Nanobody interface against a bacterial phosphoglycolate phosphatase

Target, phosphoglycolate phosphatase: MNIIFDLDGTLIDSKPRLHQLFQHLVPESKLSFSEYWELKFAGHSNETIVSDRFGFNARAVTEFRRDWMALIESPSFLERDVNFTGMHEALDELKESARLYVCTARQFVNPVHVQLEALNLLGYFDEVMVTEQRNTKEFLIAQKVSNLTSHDWVVGDTGKDVQVGMALGVNTCAVLTGFMTADALSRYSPKIILESVIEFKL

Starting nanobody: QVQLQESGGGLVQAGGSLRLSCAASGSLSGNNIITWYRQAPGKQREWVATMYFSGSLRYASSVEGRFTLSRDNAKNTVYLQMNSLKPEDTAVYYCNLLEEGHIYWGQGTQVTVSS

In silico complex, binder last:
Amino acid sequence: MNIIFDLDGTLIDSKPRLHQLFQHLVPESKLSFSEYWELKFAGHSNETIVSDRFGFNARAVTEFRRDWMALIESPSFLERDVNFTGMHEALDELKESARLYVCTARQFVNPVHVQLEALNLLGYFDEVMVTEQRNTKEFLIAQKVSNLTSHDWVVGDTGKDVQVGMALGVNTCAVLTGFMTADALSRYSPKIILESVIEFKL
Amino acid sequence: QVQLQESGGGLVQAGGSLRLSCAASGSLSGNNIITWYRQAPGKQREWVATMYFSGSLRYASSVEGRFTLSRDNAKNTVYLQMNSLKPEDTAVYYCNLLEEGHIYWGQGTQVTVSS
């Protein structure tokens, strides 16, 4: 059995990193962690927030996006991510019965490996797949994970992760630890919605 | 590793001008953002102005039209030209640098505007 996990919002908590980078790129912002994530859960992009609440014109929005992409995977921002409590124990248990994989939409391979090593997560996974902004998750998983069957799983925190699992003909689990509400995720018809990976049992 | 040094503060009459400097020591990659904040006694720190690496500038509404950011790349220095100063501009002014994901603060420089 194969289980393919997303990274951000699924295996690690990236919400503090995203809020903190937003505050650094929008120095006039006084949005608290809760206020920022309320906007994100309501479906607002960072671009919409900066244009609508902070008056960024089209050029400023373009520059914000460029700066975001340049900084969001930098070492000092990645250091702001934390493990979910109980994640190592959950992965220990799953590894007894499954091969575990990561597939992430990150830009760079090496920072992912460095971060997973620093969090003591890297050793759980047979393969760490990174799209690098040039491949789909579907393509990488089909290329790197041999013998995919309808008994295998994709586990992630976004509707895109559910769509990836459906495109591959595998089971789909959505988790509520990331960037979307249960209501938003339910529209993608995942096989199951869980509060966390920690509740995922074979 | 970067160190920031603010300078150019002082006492000035209302309607006067000052130029603050924020000088960075060390190697800069060129992908940086420099922000001025200010803090008046008993108040929270407030945003004043930001210079993005592209040269794009943003100003707080309270200072727009009176304050101007500029940069001297040869000296790794950003300037805040403050014209038409008002007593409400009295504060400690802080320089903040975001460089390669690292955040650096200067110690601040006092600006006092007398009526």

The site takes in a target stretch from H24 to K30, a patch around F54 and F56, and a mostly helical run from R59 to R80. Numbering is sequential along each chain, not by an antibody scheme. All structures and binding outcomes here are computer predictions, and none is measured. Each variant is one swap in the binder, made on the best design so far, the incumbent, and compared with it.

Given R58K in CDR2, the model expects greatly diminished binding. Binder R58 forms a salt bridge with target E28, hydrogen-bonds to the backbone of target F54 and lies against target F56. With lysine, no reliable pose emerges. The charge is kept, so the site probably needs arginine's reach and its flat guanidinium group, which can donate several hydrogen bonds. R58 stays.

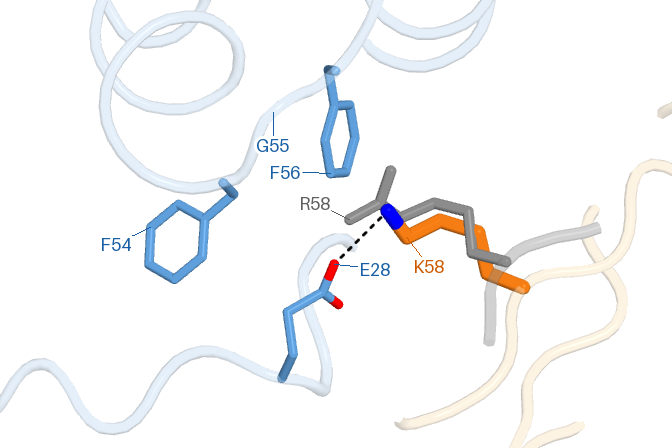
R58K near target E28, F54 and F56, with the old side chain in gray, the new one in orange and target residues in blue. The close-ups each come from a single predicted structure, whose polar contacts are dashed; the text goes by what most predictions agree on, which may be fewer bonds.

Against the incumbent, I33V in CDR1 is predicted to leave binding about unchanged. Isoleucine only grazes target L25 and D67, and valine, one carbon smaller, grazes L25 alone. So light a contact apparently costs little to trim. The incumbent keeps I33.

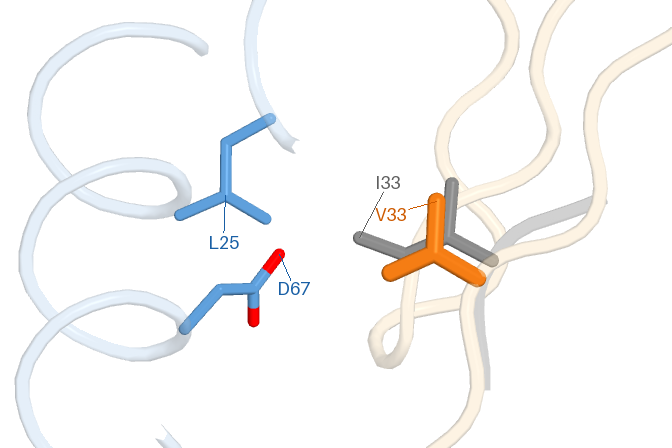
I33V beside target L25 and D67.

For L98Y in CDR3, the computed result is a large loss of binding. Leucine rests against target L71, a pairing of two hydrophobic side chains, while the tyrosine variant has no dependable pose. A rigid ring with a polar tip may be too much for this space. L98 is retained.

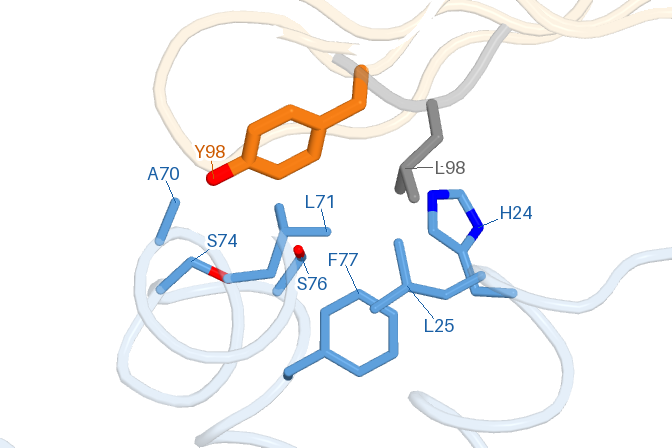
L98Y among target residues including H24, L71 and F77.

The model suggests that N31K in CDR1 raises affinity. Asparagine makes no lasting contact with the target, and lysine just brushes target A70. A positive charge could suit the acidic residues on that target helix, but no salt bridge appears, and the contacts do not explain the gain. The N31K design becomes the incumbent.

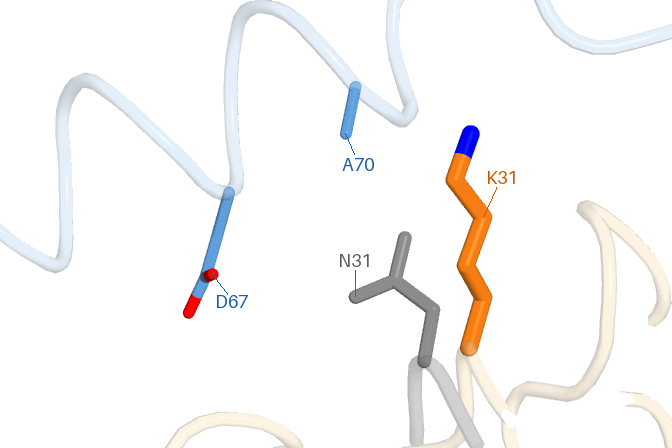
N31K near target D67 and A70.

With T50Y in CDR2, the binder is predicted to bind less readily. In the incumbent, threonine only skims target P27, whereas tyrosine presses on both L25 and P27. Elsewhere, binder I33 settles against target D67, binder Y52 against target E63, and the backbone of binder F53 hydrogen-bonds to D67. However, binder Y52 loses its hydrogen bond to the target L25 backbone. The bulky ring may shift its neighbors at a cost that the added contacts do not repay. T50 stays.

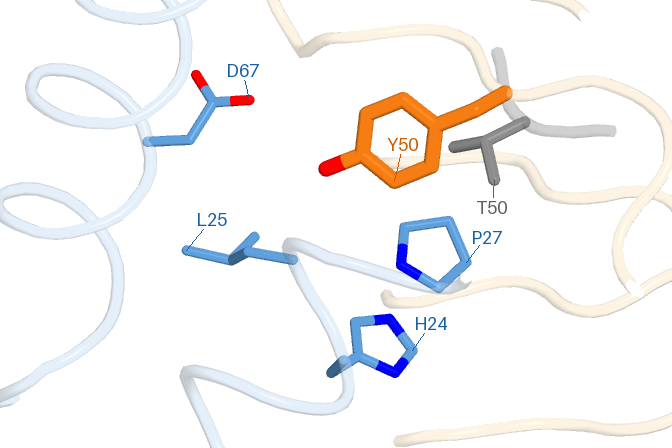
T50Y beside target H24, L25, P27 and D67.

In the predictions, S56F in CDR2 appears to boost binding greatly. Serine hydrogen-bonds to target E63. Phenylalanine gives up that bond and lies across target R59, A60 and E63, while the binder F53 backbone gains a hydrogen bond to target D67. Arginine and glutamate have nonpolar stems, and with the small alanine they likely offer a ring a good surface to cover. S56F joins N31K in the incumbent.

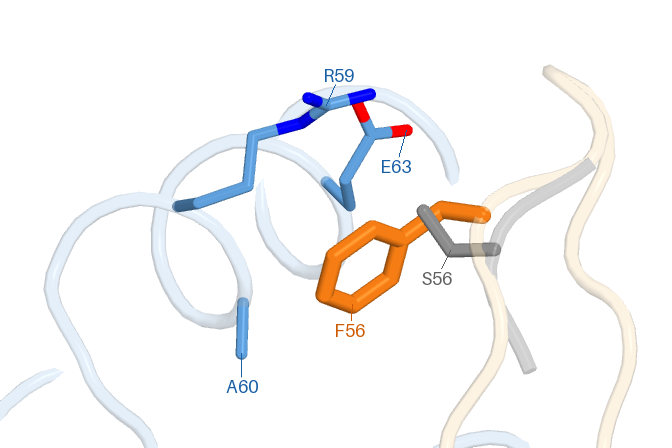
S56F against target R59, A60 and E63.

Given F56E at the same binder position, the model expects far weaker binding. The ring's contact with target R59, A60 and E63 gives way to a complex that cannot be placed with confidence. Glutamate could in principle pair with R59, but the lost ring and a like charge near E63 probably count for more. The binder keeps F56.

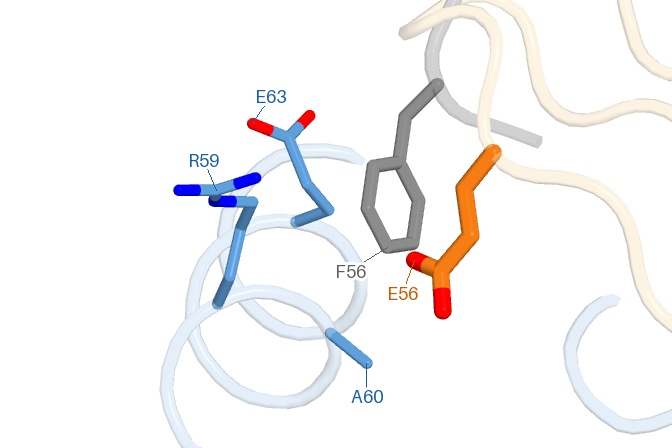
Binder F56E near target R59, A60 and E63.

Relative to the incumbent, R58P in CDR2 is predicted to make a much poorer binder. Arginine supplies the salt bridge to target E28 and the contact with target F56, and with proline there is no trustworthy pose. Proline lacks the charge and reach, and may also distort the binder's backbone. The swap is dropped.

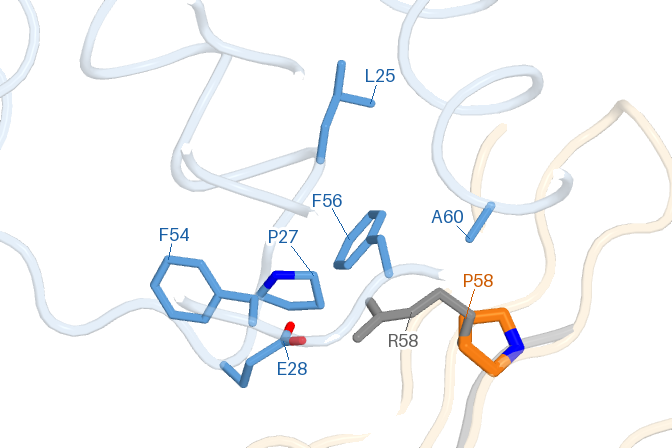
R58P, with the variant laid onto the earlier design's pose, near target P27, E28, F54 and F56.

For binder F56Y in CDR2, computed binding is roughly at parity with the incumbent. Tyrosine covers target R59, A60 and E63 just as phenylalanine does. The ring seems to be what matters, with the hydroxyl tolerated but adding little. Phenylalanine stays.

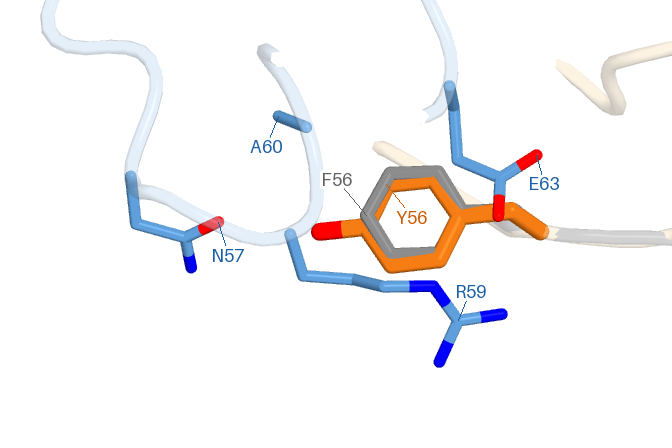
Binder F56Y against target R59, A60 and E63.

The model suggests that T35S in CDR1 leaves affinity lower than before. Threonine sits against target P27, while serine keeps no stable contact, and the hydrogen bond from the binder F53 backbone to target D67 also disappears. The side chains differ by one methyl group, which probably helps seat the binder on the proline ring. T35 is kept.

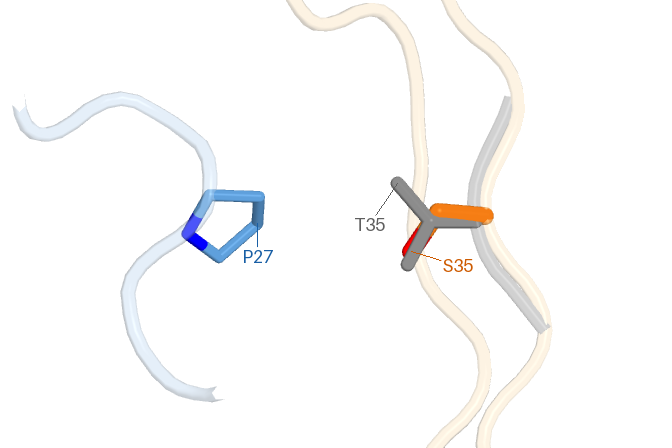
T35S beside target P27.

Carrying R58F in CDR2, the binder is expected to bind far less readily. Arginine's contacts with target E28 and F56 are replaced by no convincing pose. A ring might stack on target F56, but it cannot form the salt bridge, so nonpolar contact alone seems insufficient here. R58 remains.

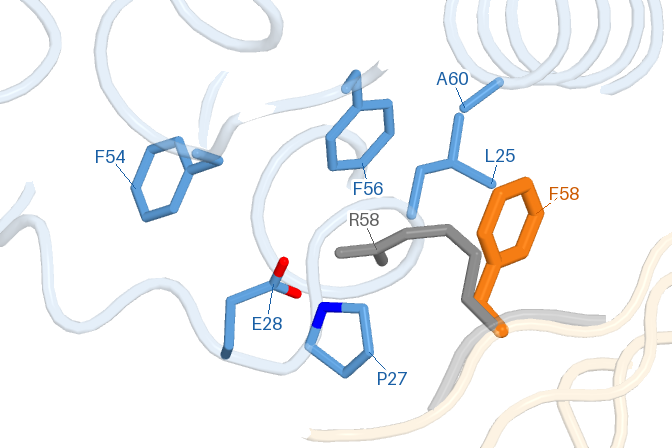
R58F, with the variant laid onto the earlier design's pose, near target P27, E28, F54 and F56.

By the model's account, R58T in CDR2 severely compromises binding. The links to target E28 and F56 vanish and the binder adopts a different pose, in which threonine only brushes target K160. A short, neutral side chain presumably cannot hold the original arrangement. The incumbent is unchanged.

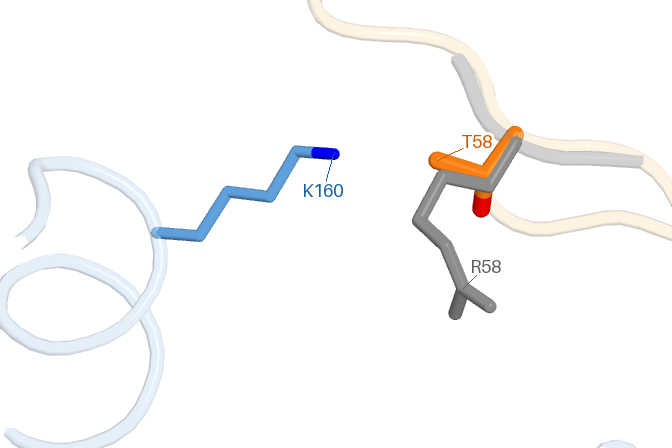
R58T near target K160, with the old binder laid onto the new pose.

Given binder F56D in CDR2, the model expects sharply diminished binding. Where phenylalanine covers target R59, A60 and E63, aspartate yields no reliable pose. As with glutamate, the likely cause is a negative charge near E63 together with the loss of nonpolar surface. The binder again keeps F56.

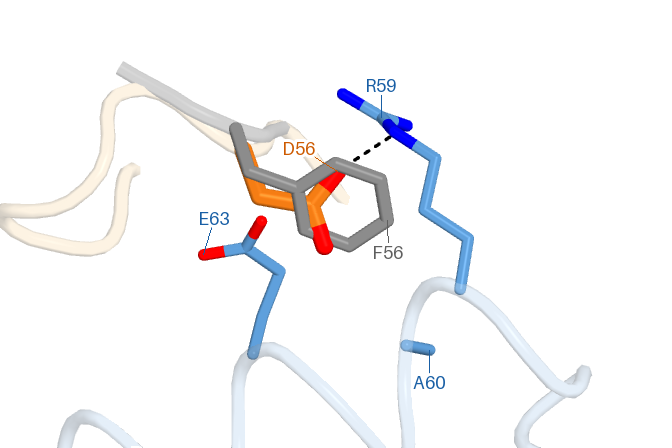
Binder F56D near target R59, A60 and E63.

Against the incumbent, R58I in CDR2 is predicted to give a far poorer binder. The salt bridge to target E28 and the contact with target F56 are lost, and the binder docks differently, with isoleucine just grazing target K160. Hydrophobic bulk is evidently no substitute for arginine's charged, hydrogen-bonding tip. R58 stays.

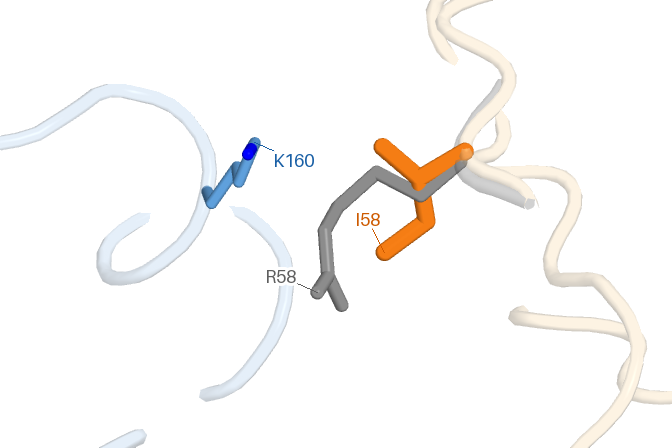
R58I near target K160, with the old binder laid onto the new pose.

For G101Y in CDR3, the computed result is a gain in binding. Glycine hydrogen-bonds through its backbone to target S76, whereas tyrosine rests on target P75. The backbones of binder E99 and E100 now bond to S76 instead, and binder I103 gains contact with target F77. Aromatic rings pair well with proline, and the gain plausibly reflects both that contact and a resettled loop. G101Y is carried forward.

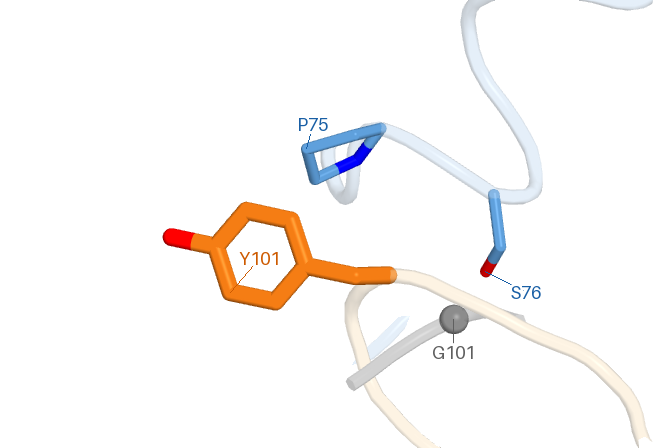
G101Y near target P75 and S76, with the old binder laid onto the new pose.

The best design overall carries N31K, S56F and G101Y. It is predicted to bind far better than the starting nanobody, and its interface is modelled with confidence.

Final nanobody: QVQLQESGGGLVQAGGSLRLSCAASGSLSGKNIITWYRQAPGKQREWVATMYFSGFLRYASSVEGRFTLSRDNAKNTVYLQMNSLKPEDTAVYYCNLLEEYHIYWGQGTQVTVSS

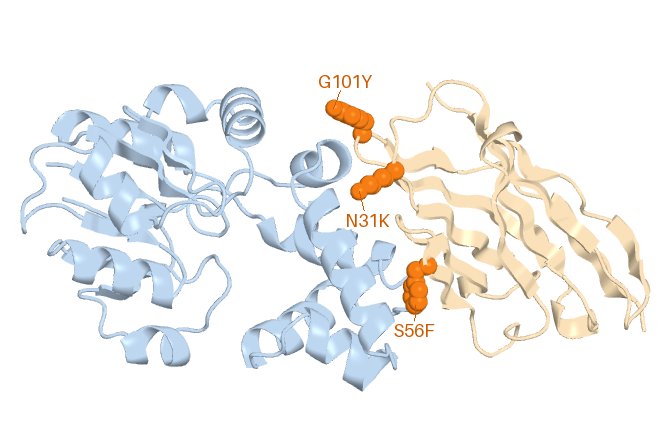
The whole final complex, with the target in pale blue, the binder in pale orange and side chains that differ from the start as orange spheres.

For this target, the predictions favor arginine at binder position 58, bridging to target E28 and lying against target F56. Every replacement tried there fares far worse, even lysine. They favor an aromatic ring at binder position 56, either phenylalanine or tyrosine, to cover target R59, A60 and E63, and they weigh heavily against acidic side chains there.

Near target P27, the predictions favor threonine at binder positions 35 and 50, since serine at 35 appears too small and tyrosine at 50 too bulky. Framework Y37 and W47 also contact that proline in the final design, though neither is varied. In CDR3, the preference is for leucine over tyrosine at 98, against target H24, L71 and F77, and for tyrosine at 101, on target P75, with the neighboring backbone bonded to target S76. Lysine is favored over asparagine at binder position 31 for reasons that remain unclear, and position 33 accepts isoleucine or valine. Added contact is not reliably a predicted gain, particularly when it comes at the expense of an existing bond such as that from binder Y52 to the target L25 backbone.